# Design review: a minibinder for Eubacteriales HPr

The target is the protein annotated as PTS HPr component phosphorylation site, from Eubacteriales.

Target sequence: MTSVKVKLMEINDVKDFVAAASLCAYDVDLVSGRYTVDAKSLMGIFSIVPSDSLECNIYSDNCDDFLDNIKKFIVE

Starting binder sequence: SEDEKEDREVKNFFEIAEERPEVRIAFEEFLKESGGKKYFSKRILRKMIRYARRNPTDFTRRLREILEEILAQ

Structure prediction before any mutation:
Amino acid sequence: MTSVKVKLMEINDVKDFVAAASLCAYDVDLVSGRYTVDAKSLMGIFSIVPSDSLECNIYSDNCDDFLDNIKKFIVE
Amino acid sequence: SEDEKEDREVKNFFEIAEERPEVRIAFEEFLKESGGKKYFSKRILRKMIRYARRNPTDFTRRLREILEEILAQ
């Protein structure tokens, strides 16, 4: 599992993020406090955005393509 | 089942949105800009309307109006 923090504040951010996650064969989750949602589910993500800090849990050790696709959303 | 997962996601969204105005505002803006159909199936849109009918609040009434307009097109 690989974990990064992401920022999703605008509508186009959500659309681009879900599109990237949906290309993955592996599971991807977003965590906002006590809420965990499937990053491939647009309805799920709309429950926790806008947010300037979400934990993104990627259930693969080989996820460089996904990380490249979401690079603009990654925060420190 | 997939149907039960969809119902659960719809219920969870509305419950959270009632507590968080920024979630409500963002979703309403999204529906107005996108029209909704491109991103949500009619099945999901109808589930949202059904939830809104069963759970009337200021937000669910506004959202139901938007969703019904989307489906009428």
């Amino acid at each position: 599992m690989t974990s990064v923090k992401v920022k999703l504040m605008e509508i186009n951010d959500v659309k681009d993020f879900v599109a990237a996650a949906s290309l993955c064969a592996y599971d991807v989750d977003l965590v906002s406090g006590r809420y965990t949602v499937d990053a491939k589910s647009l309805m799920g993500i709309f429950s926790i955005v806008p947010s300037d800090s979400l934990e993104c849990n990627i259930y693969s050790d080989n996820c460089d393509d996904f990380l490249d696709n979401i690079k603009k959303f990654i925060v420190e | 089942s997939e149907d039960e997962k969809e119902d659960r996601e719809v219920k969870n969204f509305f419950e959270i949105a009632e507590e968080r105005p920024e979630v409500r505002i963002a979703f309403e803006e999204f529906l107005k800009e996108s029209g909704g159909k491109k991103y949500f199936s009619k099945r999901i849109l109808r589930k949202m309307i059904r939830y809104a009918r069963r759970n009337p609040t200021d937000f669910t009434r506004r959202l139901r109006e938007i969703l019904e307009e989307i489906l009428a097109q």

All structures and binding effects described here come from computation, not measurement.

## F13→M and F40→L

F13→M with F40→L — predicted call: far worse than the starting design. Binder F13, on helix 1, rests against target M43, F46 and S47, while F40, in a loop, covers target L42, M43 and F46. With both rings replaced, no reliable bound arrangement emerges. This hydrophobic patch probably favors broad aromatic surfaces, though neither swap can be blamed alone. The start remains the working design.

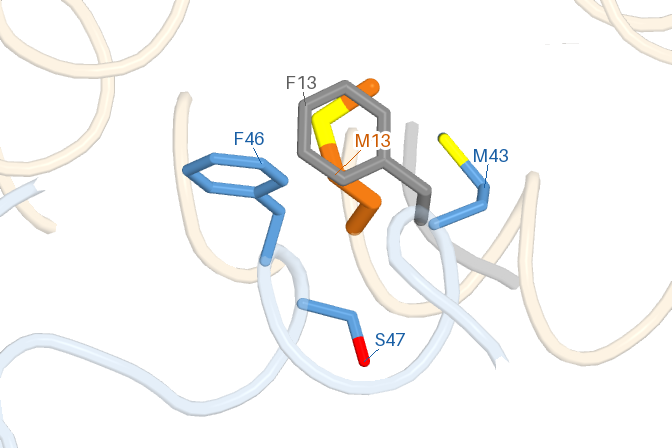
F13→M beside target M43, F46 and S47, with the old side chain in gray, the new one in orange and target residues in blue. Each close-up shows one of several predicted models, with close polar atoms joined by dashes; the text counts only contacts that most of the models share.

## E9→A

The E9→A variant is predicted to bind less tightly than the working design. On helix 1, E9 hydrogen-bonds to target S41; alanine only grazes target S41 and M43. Binder K5 also loses its salt bridge to target D38, and binder F27 leaves target M43 as binder I44 moves against it. The missing hydrogen bond may let the helix settle differently. E9 stays.

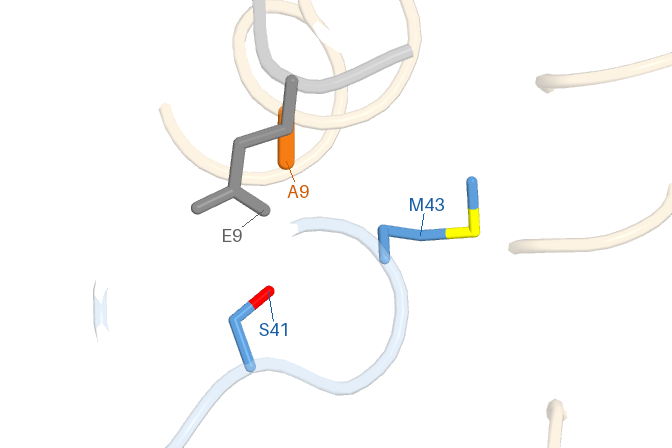
E9→A with target S41 and M43.

## E9→L

What E9→L does to predicted binding, relative to the working design, is reduce it. Leucine merely brushes target S41, M43 and G44, and again the links from binder K5 to target D38 and binder F27 to target M43 disappear. Nonpolar bulk seems no substitute for a hydrogen bond, and the swap is dropped.

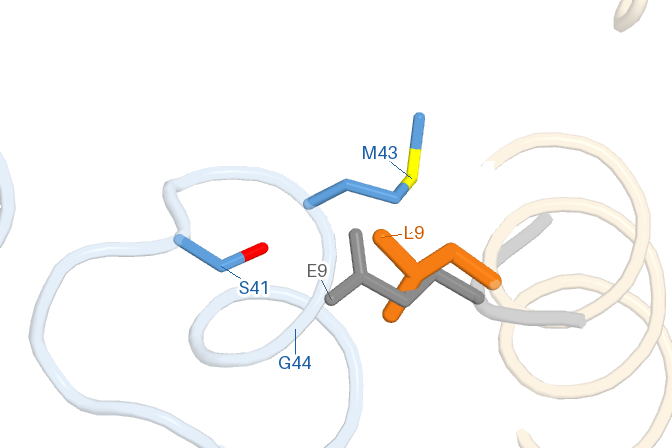
E9→L with target S41, M43 and G44.

## E9→I

I'd call E9→I a heavy loser for predicted binding against the working design. Isoleucine cannot supply the side-chain hydrogen bond to target S41, and this design has no dependable placement on the target. Branching close to the backbone might explain why it fares worse than leucine. E9 is kept.

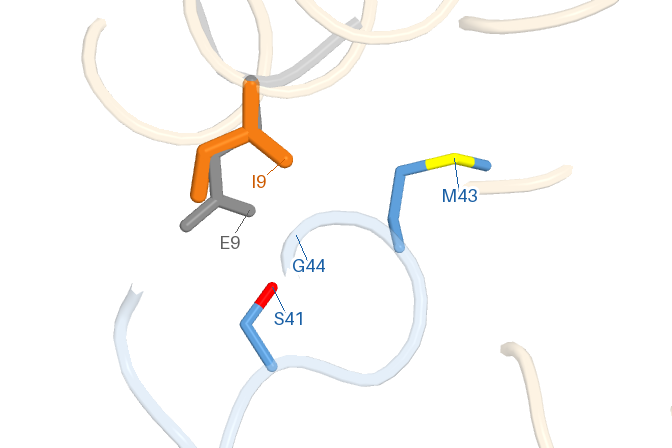
E9→I with target S41, M43 and G44.

## E22→M

Relative to the working design, E22→M makes a roughly equivalent binder in the prediction. Either side chain at this helix 2 position only skims target P50, so methionine apparently finds little surface to bury. The swap is not carried forward.

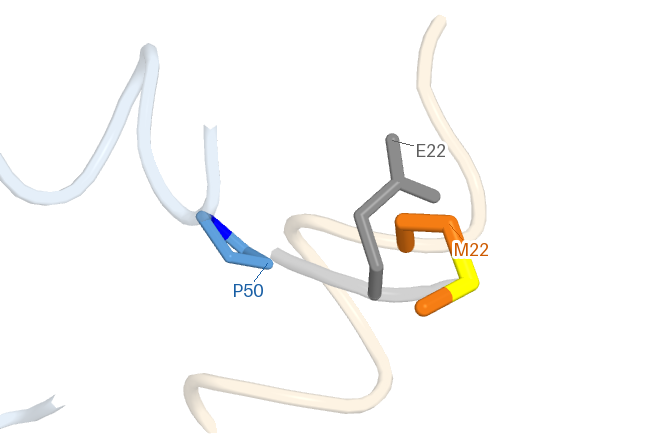
E22→M near target P50.

## F40→Y

Judged against the working design, the F40→Y variant's modelled hold is looser. The loop tyrosine still meets target L42 and M43 and adds a hydrogen bond to the M43 backbone, but gives up target F46. Binder F13 and V23 also come away from target S47. Accommodating the hydroxyl appears to cost more in packing than the bond returns, so F40 stays.

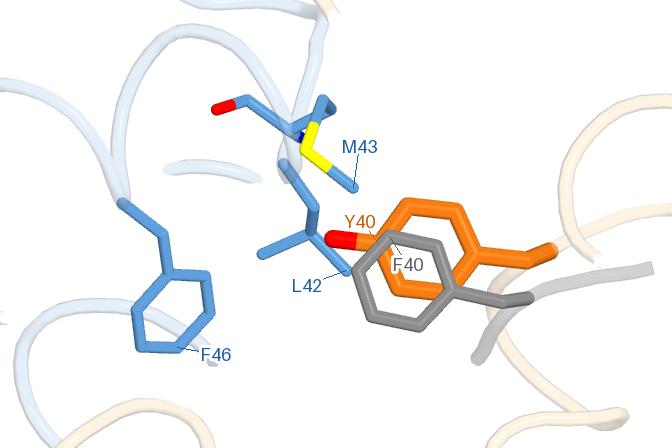
F40→Y with target L42, M43 and F46.

## I16→W

I16→W — computed call: far worse than the working design. On helix 1, I16 nestles against target Y35 and S47. With tryptophan, no convincing complex is predicted, plausibly because the indole ring is too large for that space. The swap is set aside.

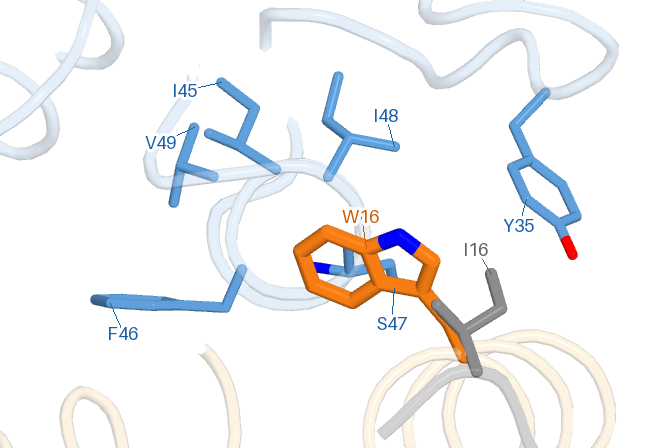
I16→W, laid onto the earlier design's pose, with target Y35, I45, F46, S47, I48 and V49.

## E33→G

The E33→G variant is expected to bind about as tightly as the working design. Loop residue E33 has only a glancing contact with target I11, and glycine has no lasting one. There seems little to lose here, and E33 stays.

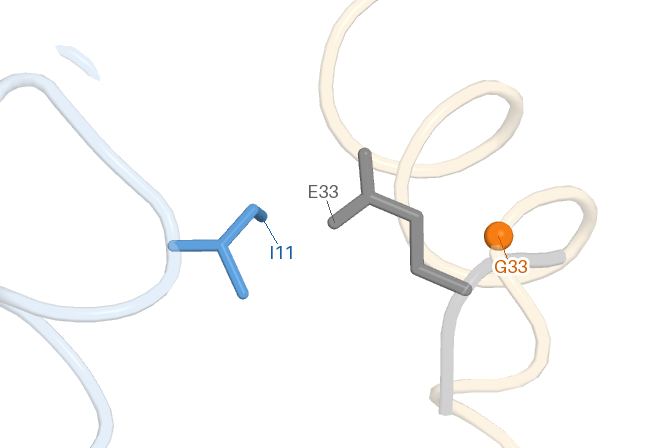
E33→G near target I11.

## E19→K

What E19→K does to computed binding, relative to the working design, is improve it. E19, on helix 1, just reaches target Y35, whereas lysine makes no consistent contact. Elsewhere, binder K5 gains packing against target D38 and binder F13 loses it against target S47. These contacts do not clearly explain the gain; the charge reversal may act at longer range. K19 enters the working design.

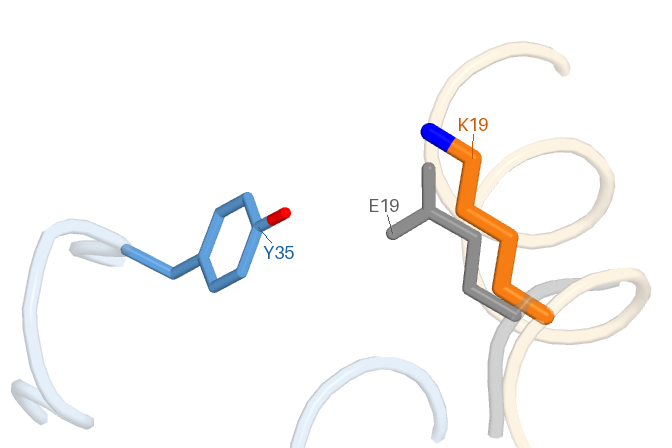
E19→K near target Y35.

## A26→L and Y39→F

I'd call A26→L with Y39→F a big winner for predicted binding over the working design. On helix 2, A26 scarcely reaches target I11, F46 and P50. Leucine fits against all of these, plus target E10 and V49. On helix 3, F39 keeps the tyrosine's contacts with target K15 and L42, and binder F13 regains target S47.

Filling a largely hydrophobic gap with leucine is a plausible explanation, but removing the hydroxyl may also matter, and the gain belongs to the pair. Both swaps join K19 in the working design.

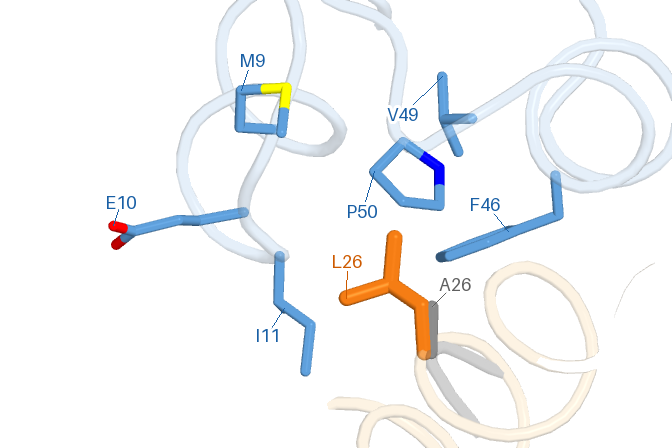
A26→L with target M9, E10, I11, F46, V49 and P50.

## E29→R

Relative to the updated working design, E29→R gives a binder of similar predicted strength. E29, on helix 2, only brushes target I11; arginine lies against it and forms a salt bridge with target E10. The cost of ordering and desolvating a long charged side chain may cancel these gains. E29 stays.

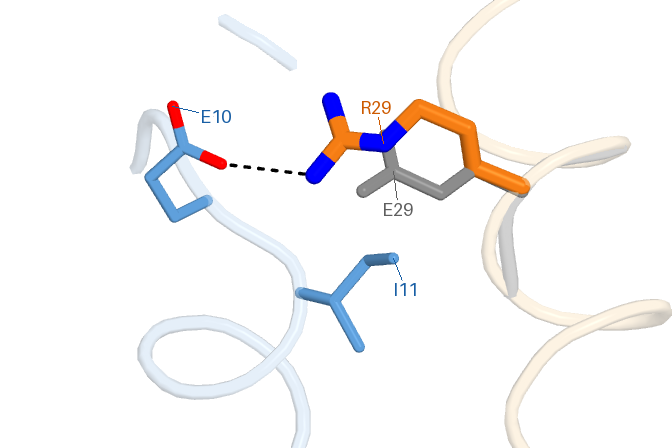
E29→R with target E10 and I11.

## K11→R

Judged against the working design, the K11→R variant's computed hold is neither firmer nor looser. This helix 1 swap preserves the positive charge, and neither side chain engages the target persistently, which likely explains the result. Binder K11 is retained.

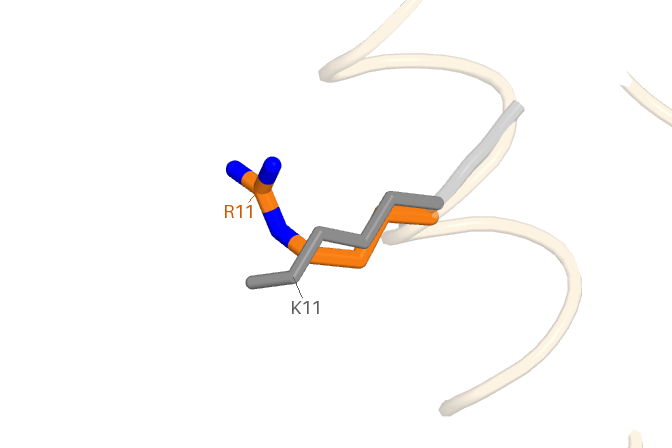
K11→R, with no target residue close enough to be drawn.

## V23→S

V23→S — predicted call: no real difference from the working design. On helix 2, serine keeps valine's contact with target S47 and hydrogen-bonds to the backbone of target S47 and V49. Binder R20 adds hydrogen bonds to the backbone of target S47 and I48, and leans on the latter.

In exchange, binder K5 loses its packing and salt bridge with target D38, and binder L26 loses target E10. Gains and losses appear to balance, so V23 stays.

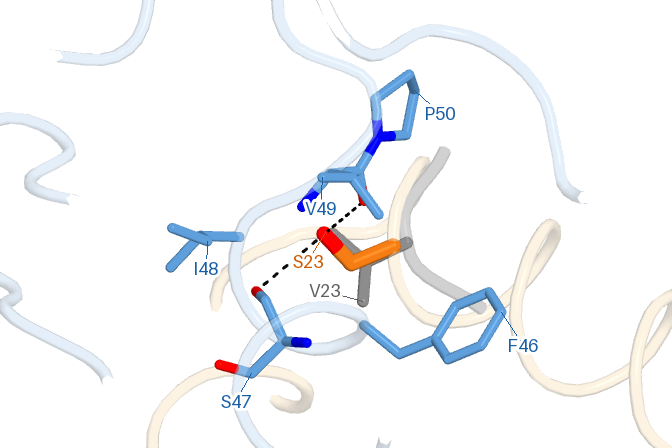
V23→S with target F46, S47, I48, V49 and P50.

## V23→E and F39→Y

The design with V23→E and F39→Y is predicted to bind far less tightly than the working design. E23 still sits against target S47, while Y39 keeps target L42 but loses target K15. Binder K5 also stops packing against target D38.

A partly buried carboxylate near backbone carbonyls could be costly, and restoring the hydroxyl at 39 could undo some of the earlier gain. The effects cannot be separated, and neither swap is kept.

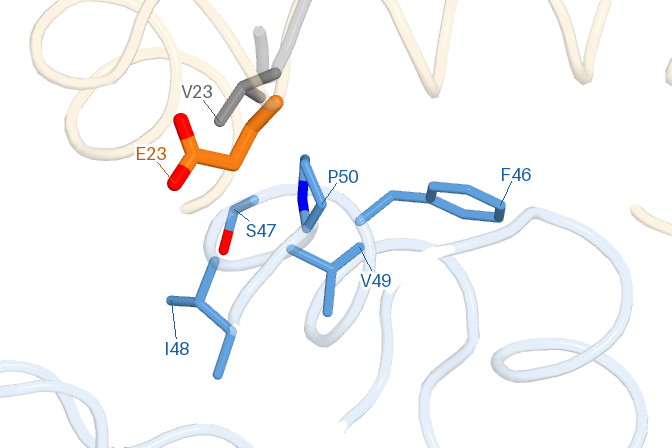
V23→E with target F46, S47, I48, V49 and P50.

## M48→Q

What M48→Q does to modelled binding, relative to the working design, is essentially nothing. From helix 4, glutamine meets target M43 as methionine does, suggesting that a flexible side chain of similar length suffices. Binder M48 stays.

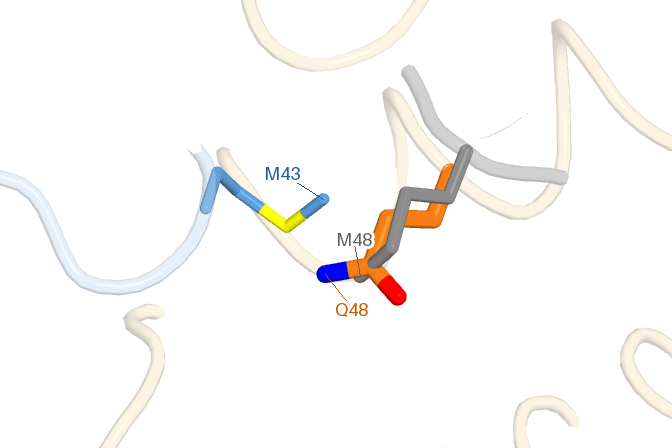
M48→Q beside target M43.

## F13→L and M48→F

I'd call F13→L with M48→F a major loss in predicted binding against the working design. L13 keeps target F46 and S47 but no longer reaches target M43. F48 retains the contact with that methionine, binder E6 and I44 move onto it, and binder F27 comes off it.

The rearranged packing seems a poor replacement for the F13 and F27 rings, although the bulk of F48 could also be responsible. Both swaps are dropped.

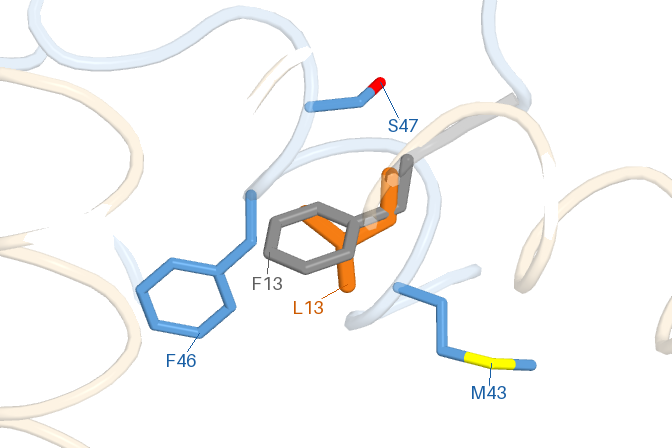
F13→L with target M43, F46 and S47.

## The final design

The best design overall carries E19→K, A26→L and Y39→F. It is predicted to bind far better than the start, and its interface is modelled with confidence.

Final binder sequence: SEDEKEDREVKNFFEIAEKRPEVRILFEEFLKESGGKKFFSKRILRKMIRYARRNPTDFTRRLREILEEILAQ

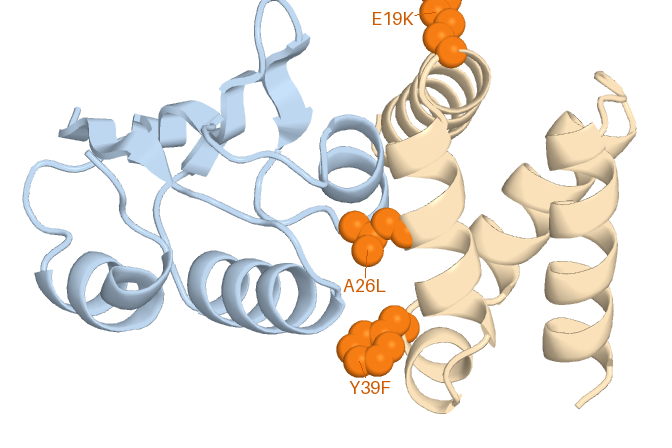
The whole final complex, with the target in pale blue, the binder in pale orange and the side chains that differ from the start as orange spheres.

## What this target wants from a binder

The predictions favor close hydrophobic cover of target I11, L42, M43 and F46, supplied by binder F13, L26, F27, F30, F39 and F40. Keep leucine at 26 and phenylalanine at 39 together, since their benefit appears as a pair. Phenylalanine beats tyrosine at 40 and is the safest choice at 13, although 13 is only changed alongside other positions. The case for F27 and F30 rests on contacts alone.

Around that core, the predictions favor glutamate at binder position 9, hydrogen-bonded to target S41, and a moderately sized hydrophobic residue such as isoleucine at 16, against target Y35 and S47. Lysine is preferred to glutamate at 19, without an evident direct contact. Binder position 23 accepts a small side chain, valine or serine, and 48 accepts methionine or glutamine. The swaps tried at binder positions 11, 22, 29 and 33 make little computed difference.

The predictions argue against nonpolar replacements at 9, tryptophan at 16, and the pairs F13→M with F40→L, F13→L with M48→F, and V23→E with F39→Y. An added hydrogen bond or salt bridge is not enough to raise predicted affinity here, particularly when it displaces existing packing.